Designing a nanobody against a STAS/SEC14 domain protein

The surface this nanobody covers is mostly helical, with loops at its edge, and mixes hydrophobic side chains with charged and polar ones. It belongs to the target, a STAS/SEC14 domain-containing protein from Hymenobacteraceae. Every structure and effect on binding described here comes from computation, not experiment.

Target sequence: MNIFHNSFIKLDYEPTTDVLSVNMPTVNVVNMSEVKHTLEIIVEHVRSYDVKRLLVDARKTEIEIDEDIYTAIVSEFSRSLMATRLQKVARIVSSSTVRENVVKKVYGENKLTLEFKNFTDIAPAMEWLVQRER

Starting nanobody: QVQLVESGGGLVQAGASLRLSCAASGSGLDSILALFGWYRQAPGKQRELVAAILAKSGTSNYADSVKGRFTISRDRAKNMVYLQMNSLKPEDTAVYYCNFDGDFFSSGRESWGQGTQVTVSS

A model of the two together, with the target as the first chain:
Amino acid sequence: MNIFHNSFIKLDYEPTTDVLSVNMPTVNVVNMSEVKHTLEIIVEHVRSYDVKRLLVDARKTEIEIDEDIYTAIVSEFSRSLMATRLQKVARIVSSSTVRENVVKKVYGENKLTLEFKNFTDIAPAMEWLVQRER
Amino acid sequence: QVQLVESGGGLVQAGASLRLSCAASGSGLDSILALFGWYRQAPGKQRELVAAILAKSGTSNYADSVKGRFTISRDRAKNMVYLQMNSLKPEDTAVYYCNFDGDFFSSGRESWGQGTQVTVSS
């Protein structure tokens, strides 16, 4: 179910699986204020819908800013998500890009209260997100 | 909270120059993610970004329509942000707004000035 859209993103929420899905925009200095606003909208919807599972489609996301700036953005976003009841984040990335390592570094396994995993395709990402623990 | 006060707008002839100023006050003005911007809104049009500058690094970028004519700059000691507008054209006529966009999820993260009118006559 579409619960939000603008010229930048579309948020789709599936209550039966408790999955919120988003396509992430390209990041540069010109659009950084909109990117920050977009990240806040995602966190607000995660909080208000009590979302447990987040699917982030970043396959078309280009990073046109310095690595330290991008790291700061990812760090603030991850901190905000850890303040919610979110449990799992699946991120769909294009094949091996150097900048995807920034996201993995920030989400370093020992610091998170949530599970994080990168994928290259949507089907395995969804399968992992909705997987029940045995 | 960040507060912004613009000045320097006015009526000028095509080809002239103007310098807009934005006085900023408050906390967080130099954080790594802090971004100052100049936006403009012409009657009947949506507000559009003109130029942006990262507060700490000074990295800047411009809308294509103003590249080579406008320059954004910041005086960190005075907490001033400037927009130098050269070779002004009638299509630059708009209300110009200073914007500050700070750290994520702070109360009042984004702040706007009240705007200053720039009118460029033929």

Residues are numbered sequentially along each chain, not by an antibody scheme. Every substitution is in the binder, and each design is built from and compared with the running best, initially the starting nanobody.

1. Problem: In the binder's CDR3 loop, Arg109 forms a salt bridge with target Glu40 but sits near the like-charged Lys36, while binder Glu110 hydrogen-bonds to target Ser33. What verdict would you give R109G with E110N? Solution: Unfavourable; predicted binding goes down. The variant has no reliable bound model, but losing the salt bridge is one plausible cost. Neither substitution is kept.

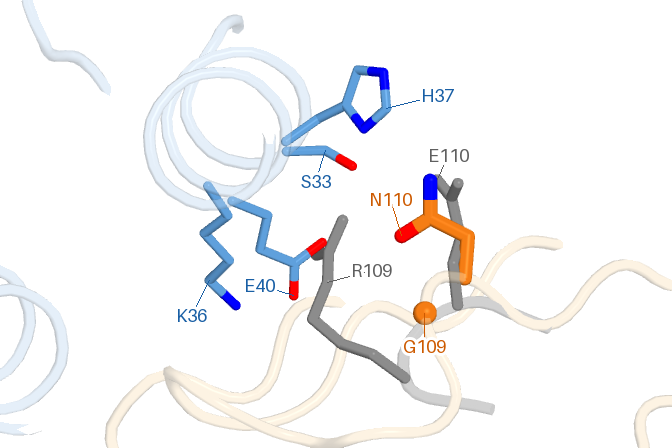
R109G and E110N overlaid on the earlier pose, with old side chains gray, new ones orange, and target Ser33, Lys36, His37 and Glu40 blue. Dashes in these pictures mark polar contacts in a single prediction; a bond that most other predictions lack is treated as absent in the text.

2. Problem: CDR3 Phe104 rests against target Lys36, Leu39, Ile73 and Glu76. Might F104V be expected to bind more poorly? Solution: No; it is predicted to bind better and becomes the running best. Valine touches target Lys36 and Glu40, and binder Phe105 now reaches target Phe77, although binder Glu110 loses its hydrogen bond. The smaller residue may give its aromatic neighbour room to settle.

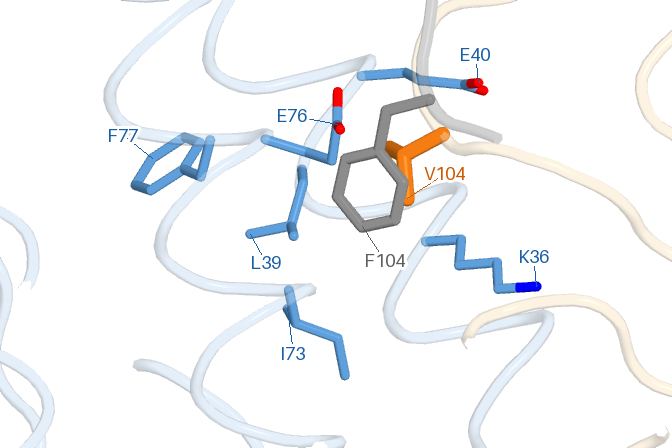
F104V among target Lys36, Leu39, Glu40, Ile73, Glu76 and Phe77.

3. Problem: CDR1 Leu33 touches target Ala72 and Ile73 and makes a backbone hydrogen bond to Lys36. CDR2 Ser60 has no lasting contact. Is L33A with S60D better, worse or a tie? Solution: Far worse, by prediction. No dependable pose emerges. Alanine may give up useful packing, but the added negative charge could also be responsible.

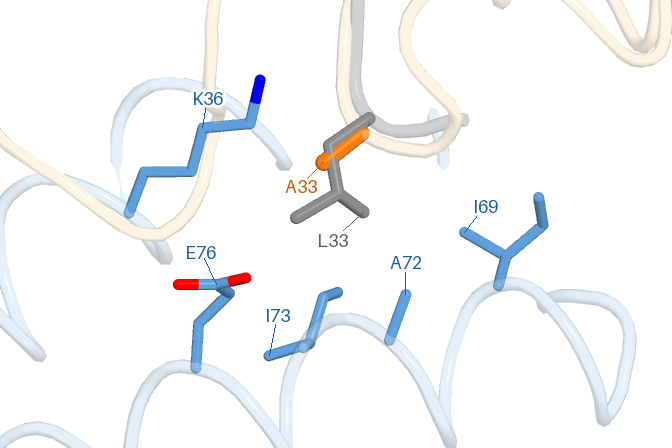
L33A overlaid on the earlier pose, near target Lys36, Ala72 and Ile73.

4. Problem: CDR1 Ile32 lies against target Asp68, Ile69 and Ala72. CDR3 Phe105 nestles among target Leu39, Glu40, Val43, Glu76, Phe77 and Ser80, with a backbone hydrogen bond to Glu40. Does binding survive I32W with F105H intact? Solution: No, modelled binding weakens greatly. The binder cannot be placed with confidence. Tryptophan may be too bulky, or histidine too polar for that largely hydrophobic pocket.

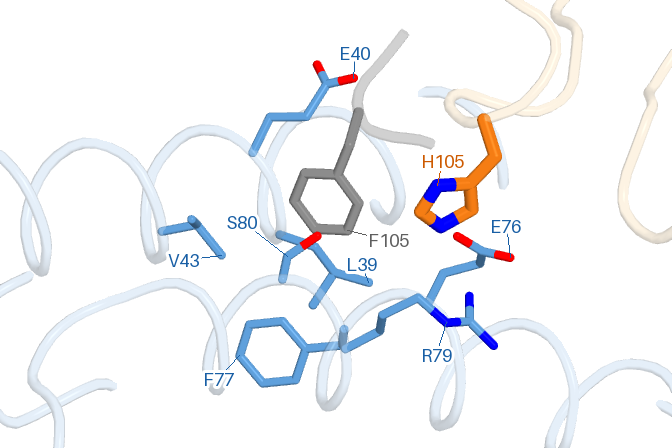
F105H overlaid on the earlier pose, near target Leu39, Val43, Phe77 and Ser80.

5. Problem: CDR2 Asn61 touches Val29 and Val30 in a target loop. Is it true that N61A would leave binding unaffected? Solution: No, binding is predicted to rise, and N61A joins F104V in the running best. Alanine retains only the Val29 contact. The gain may come from no longer pressing a polar amide against hydrophobic side chains that cannot hydrogen-bond with it.

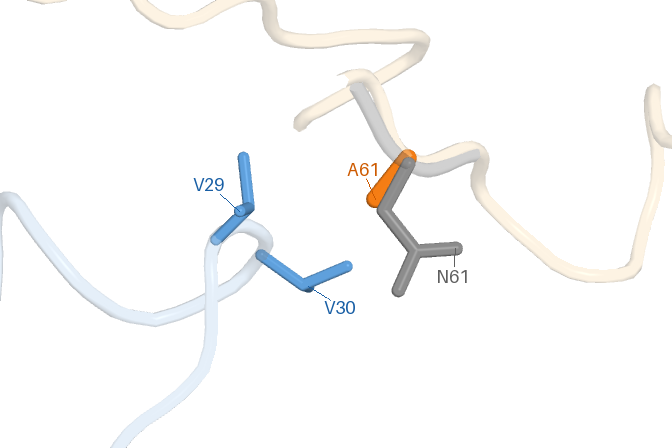
N61A beside target Val29 and Val30.

6. Problem: Binder Phe105 occupies the pocket between target helices, lined by Leu39, Val43 and Phe77. With F105Y, is binding tightened or loosened? Solution: Greatly loosened, according to the prediction. Tyrosine lies against target Glu76, Arg79 and Ser80 and hydrogen-bonds to Ser80, but leaves the hydrophobic lining and loses the backbone bond to Glu40. Its hydroxyl probably fits poorly inside, and a new hydrogen bond need not repay lost packing.

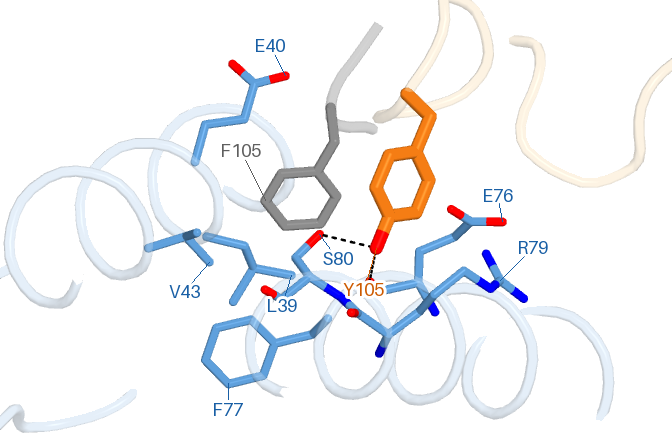
F105Y with target Leu39, Val43, Glu76, Phe77, Arg79 and Ser80.

7. Problem: CDR2 Ala52 only grazes target Val29. Binder Arg109 lies along target Lys36 and pairs with Glu40. What is your verdict on A52T with R109H? Solution: Unfavourable; computed binding goes down. Threonine makes firmer contact with Val29, but histidine has no steady partner. Shorter and mostly uncharged, it probably cannot replace arginine's salt bridge, although threonine may share the blame.

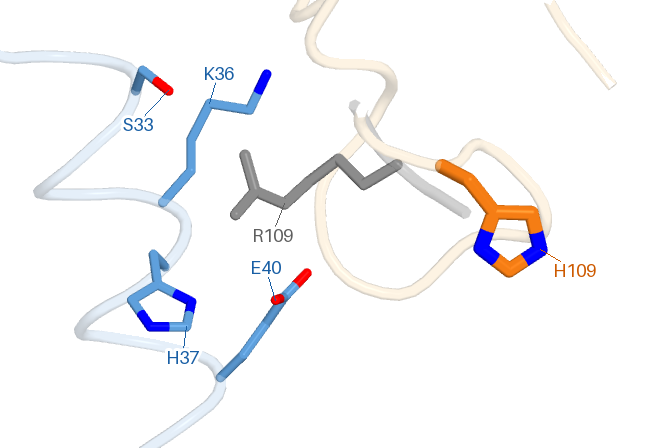
R109H near target Ser33, Lys36, His37 and Glu40.

8. Problem: CDR2 Leu54 contacts target Met32 and Ile69. Might L54I be expected to bind more poorly? Solution: No; predicted binding is similar, and the running best stands. Isoleucine keeps target Ile69 and exchanges Met32 for Val29, apparently an even trade within one hydrophobic patch.

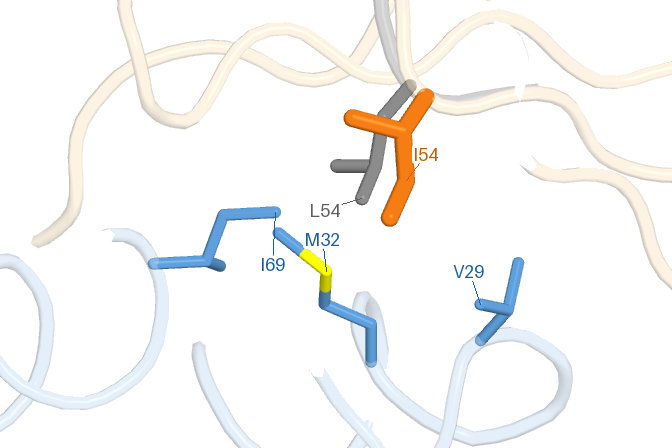
L54I beside target Val29, Met32 and Ile69.

9. Problem: The ring of binder Phe105 spans from target Leu39 and Val43 to Phe77. Would you tag F105N as better, worse or a tie? Solution: Much worse in predicted binding. There is no trustworthy pose to inspect, but a small polar amide is probably a poor replacement for a broad hydrophobic ring.

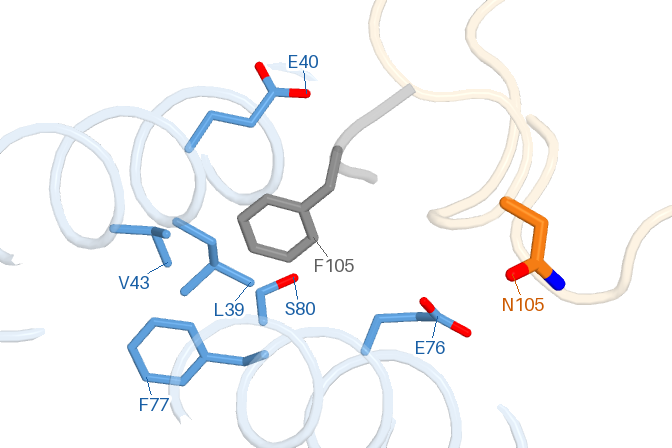
F105N overlaid on the earlier pose, among target Leu39, Glu40, Val43 and Phe77.

10. Problem: Binder Leu54 touches target Met32 and Ile69, while binder Phe105 fills its pocket. Does binding survive L54V with F105S intact? Solution: No, it is predicted to weaken sharply. The new valine meets target Val29 and Ile69, but serine holds no stable contact. Since the same contact shift at position 54 is tolerated in design 8, the missing ring is the likelier cause.

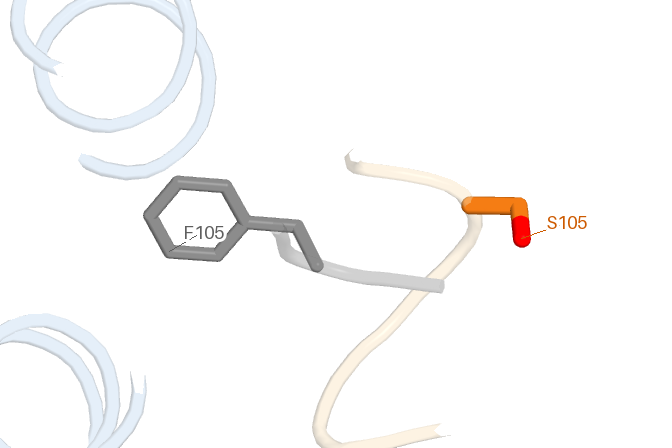
F105S, with the earlier binder overlaid on the new pose.

11. Problem: Binder Leu54 again starts against target Met32 and Ile69, and binder Phe105 between the helices. Would L54I with F105Y leave binding unaffected? Solution: No, binding is expected to drop. Isoleucine touches target Val29, Met32 and Ile69, while tyrosine finds no lasting contact. Designs 6 and 8 point to tyrosine as the liability. The loss is milder than with F105Y alone, perhaps cushioned by isoleucine's broader packing.

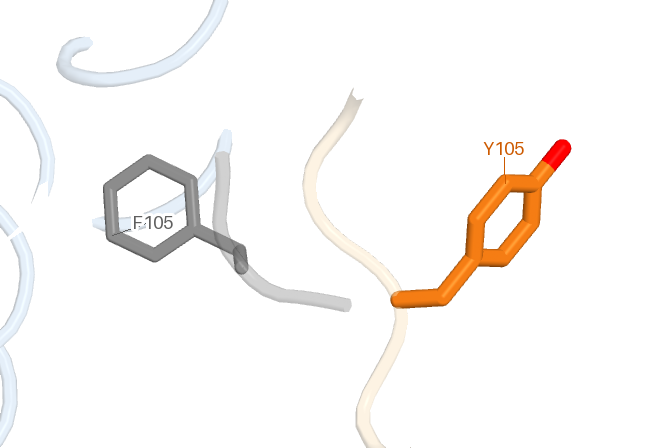
F105Y, with the earlier binder overlaid on the new pose.

12. Problem: Binder Phe105 contacts both walls of its pocket, including target Leu39 and Phe77. With F105L, is binding tightened or loosened? Solution: Loosened, as modelled. Leucine reaches only target Leu39, and the backbone bond to Glu40 disappears. The penalty is smaller than with asparagine, suggesting that hydrophobicity helps but that the ring's size and shape matter too.

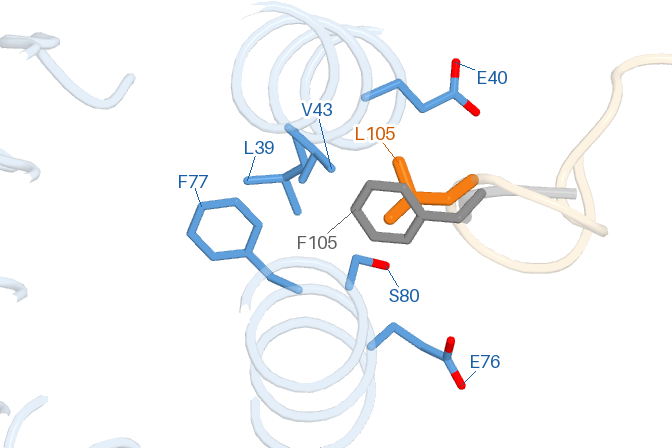
F105L with target Leu39, Glu40, Val43 and Phe77.

13. Problem: Binder Leu33 leans on target Ala72 and Ile73, and CDR3 Ser106 just brushes target Glu40. How would you judge L33G with S106D? Solution: Unfavourably; predicted binding falls. Glycine keeps the backbone bond to target Lys36 but loses the packing, and aspartate makes no steady contact. The missing side chain, repulsion from Glu40, or both could explain the decline.

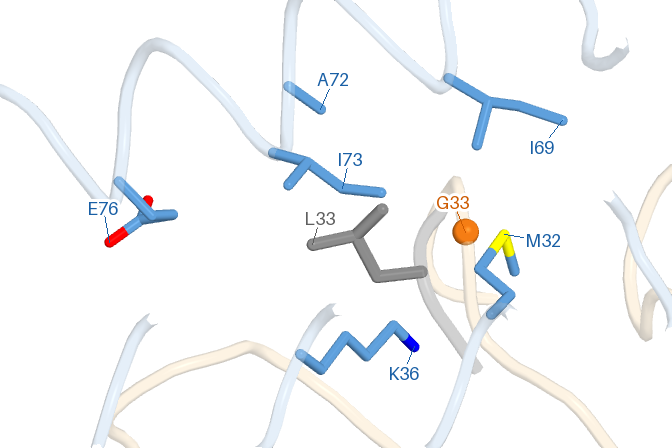
L33G near target Lys36, Ile69, Ala72 and Ile73.

14. Problem: CDR1 Leu35 lightly touches target Val29, Met32, Ser33 and Lys36. CDR3 Asp101 hydrogen-bonds to target Ser33 and holds Lys36 through a salt bridge and a backbone bond. Might L35I with D101N bind more poorly? Solution: Yes, far poorer binding is expected. Isoleucine settles against Met32. Asparagine touches Ser33 and hydrogen-bonds to Lys36, but the salt bridge is gone, as is binder Phe105's backbone bond to target Glu40. The lost charge is a likely cause, though neither substitution is tested alone.

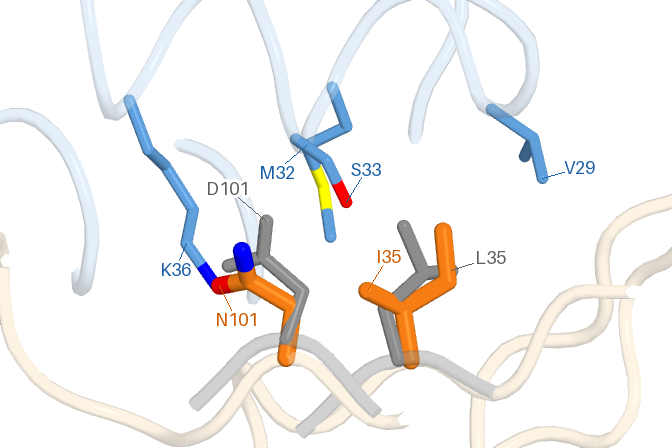
D101N and L35I with target Val29, Met32, Ser33 and Lys36.

15. Problem: Binder Leu33 meets target Ala72 and Ile73 and has a backbone bond to Lys36. Is L33V better, worse or a tie? Solution: A predicted tie, so the running best is unchanged. Valine keeps the bond and the Ile73 contact while giving up Ala72, and binder Leu54 loses touch with target Ile69. Partial packing at position 33 seems sufficient.

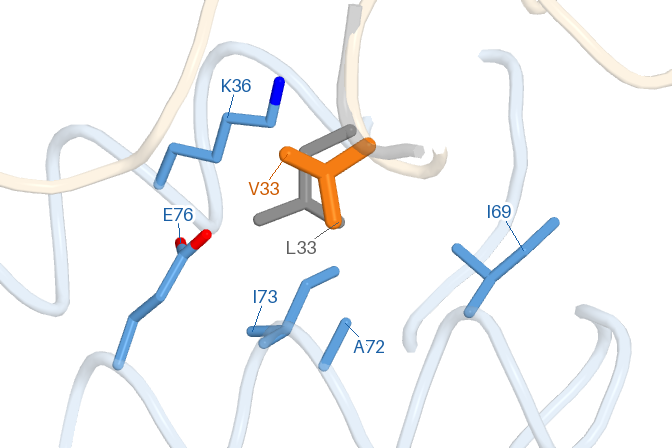
L33V beside target Lys36, Ala72 and Ile73.

16. Problem: Binder Leu33 covers target Ala72 and Ile73, and binder Leu54 covers target Met32 and Ile69. Does binding survive L33E with L54I intact? Solution: Yes, and it is predicted to improve; both substitutions enter the running best. Glutamate preserves leucine's packing and backbone bond, while isoleucine adds target Val29. Binder Val104 gains target Ile73 and Glu76, although binder Asp101 loses its backbone bond to Lys36. Because L54I alone is neutral, glutamate appears to contribute, by itself or in partnership. Its methylene groups may supply the packing while its charge complements target Lys36, though no salt bridge between them is modelled.

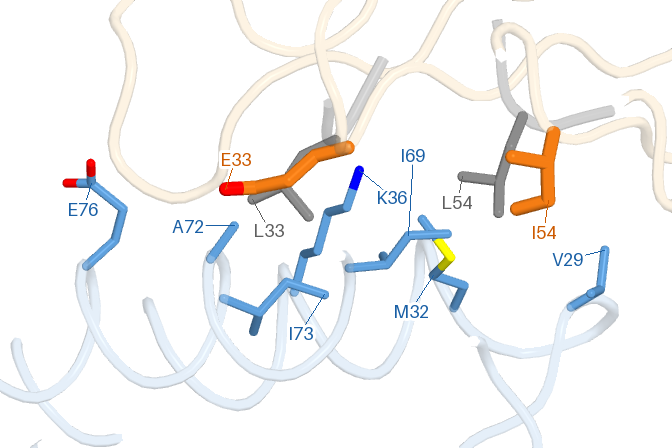
L33E and L54I with target Val29, Met32, Lys36, Ile69, Ala72 and Ile73.

17. Problem: In this updated binder, Phe105 still sits among target Leu39, Val43 and Phe77. Is it true that F105Y would now leave binding unaffected? Solution: No, computed binding drops steeply. Tyrosine touches only target Glu76, and binder Glu33 and Val104 both lose target Ile73. The hydroxyl again seems to keep the ring out of the pocket, unsettling nearby contacts.

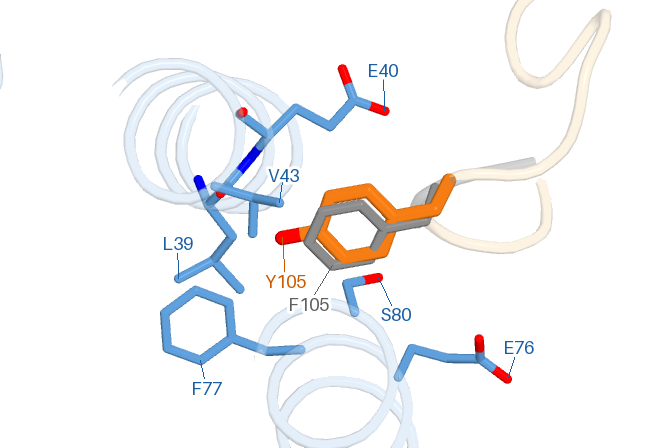
F105Y with target Leu39, Val43, Glu76 and Phe77.

18. Problem: CDR2 Ser57 makes only glancing contact with Asp66 in a target loop. With S57R, is binding tightened or loosened? Solution: Seemingly neither, by prediction, and the substitution is not kept. Arginine forms salt bridges with target Asp66 and Asp68, so the contacts alone do not explain the tie. The cost of ordering a long side chain and displacing its water may cancel the attraction.

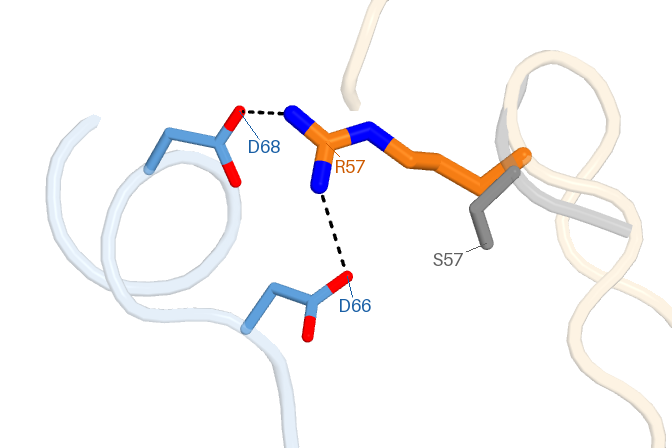
S57R beside target Asp66 and Asp68.

The best design overall carries L33E, L54I, N61A and F104V. Its interface is modelled with confidence, and it is predicted to bind far better than the starting nanobody.

Final nanobody: QVQLVESGGGLVQAGASLRLSCAASGSGLDSIEALFGWYRQAPGKQRELVAAIIAKSGTSAYADSVKGRFTISRDRAKNMVYLQMNSLKPEDTAVYYCNFDGDVFSSGRESWGQGTQVTVSS

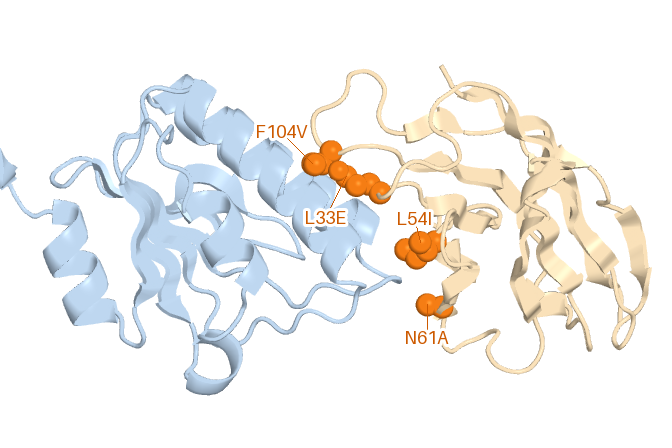
The whole final complex, with the target pale blue, the binder pale orange and side chains that differ from the start as orange spheres.

The predictions favour, most clearly, phenylalanine at binder position 105, seated among target Leu39, Val43 and Phe77. Tyrosine, asparagine and leucine each lower predicted binding, as do the pairs containing histidine or serine. Next door at 104, valine is preferred to another phenylalanine.

Around target Val29, Val30, Met32 and Ile69, they favour a hydrophobic face, supplied by binder Ile32, Leu35, Leu49 and Ile54, with alanine rather than asparagine at 61. Binder position 33 appears to need a side chain that reaches target Ile73, and glutamate does best when paired with Ile54. Binder Asp101 and Arg109, which complement target Lys36 and Glu40, look worth keeping, although that evidence comes from paired substitutions.

The predictions argue against disturbing the phenylalanine pocket or removing those central charges, and against assuming that an extra hydrogen bond or peripheral salt bridge will strengthen binding.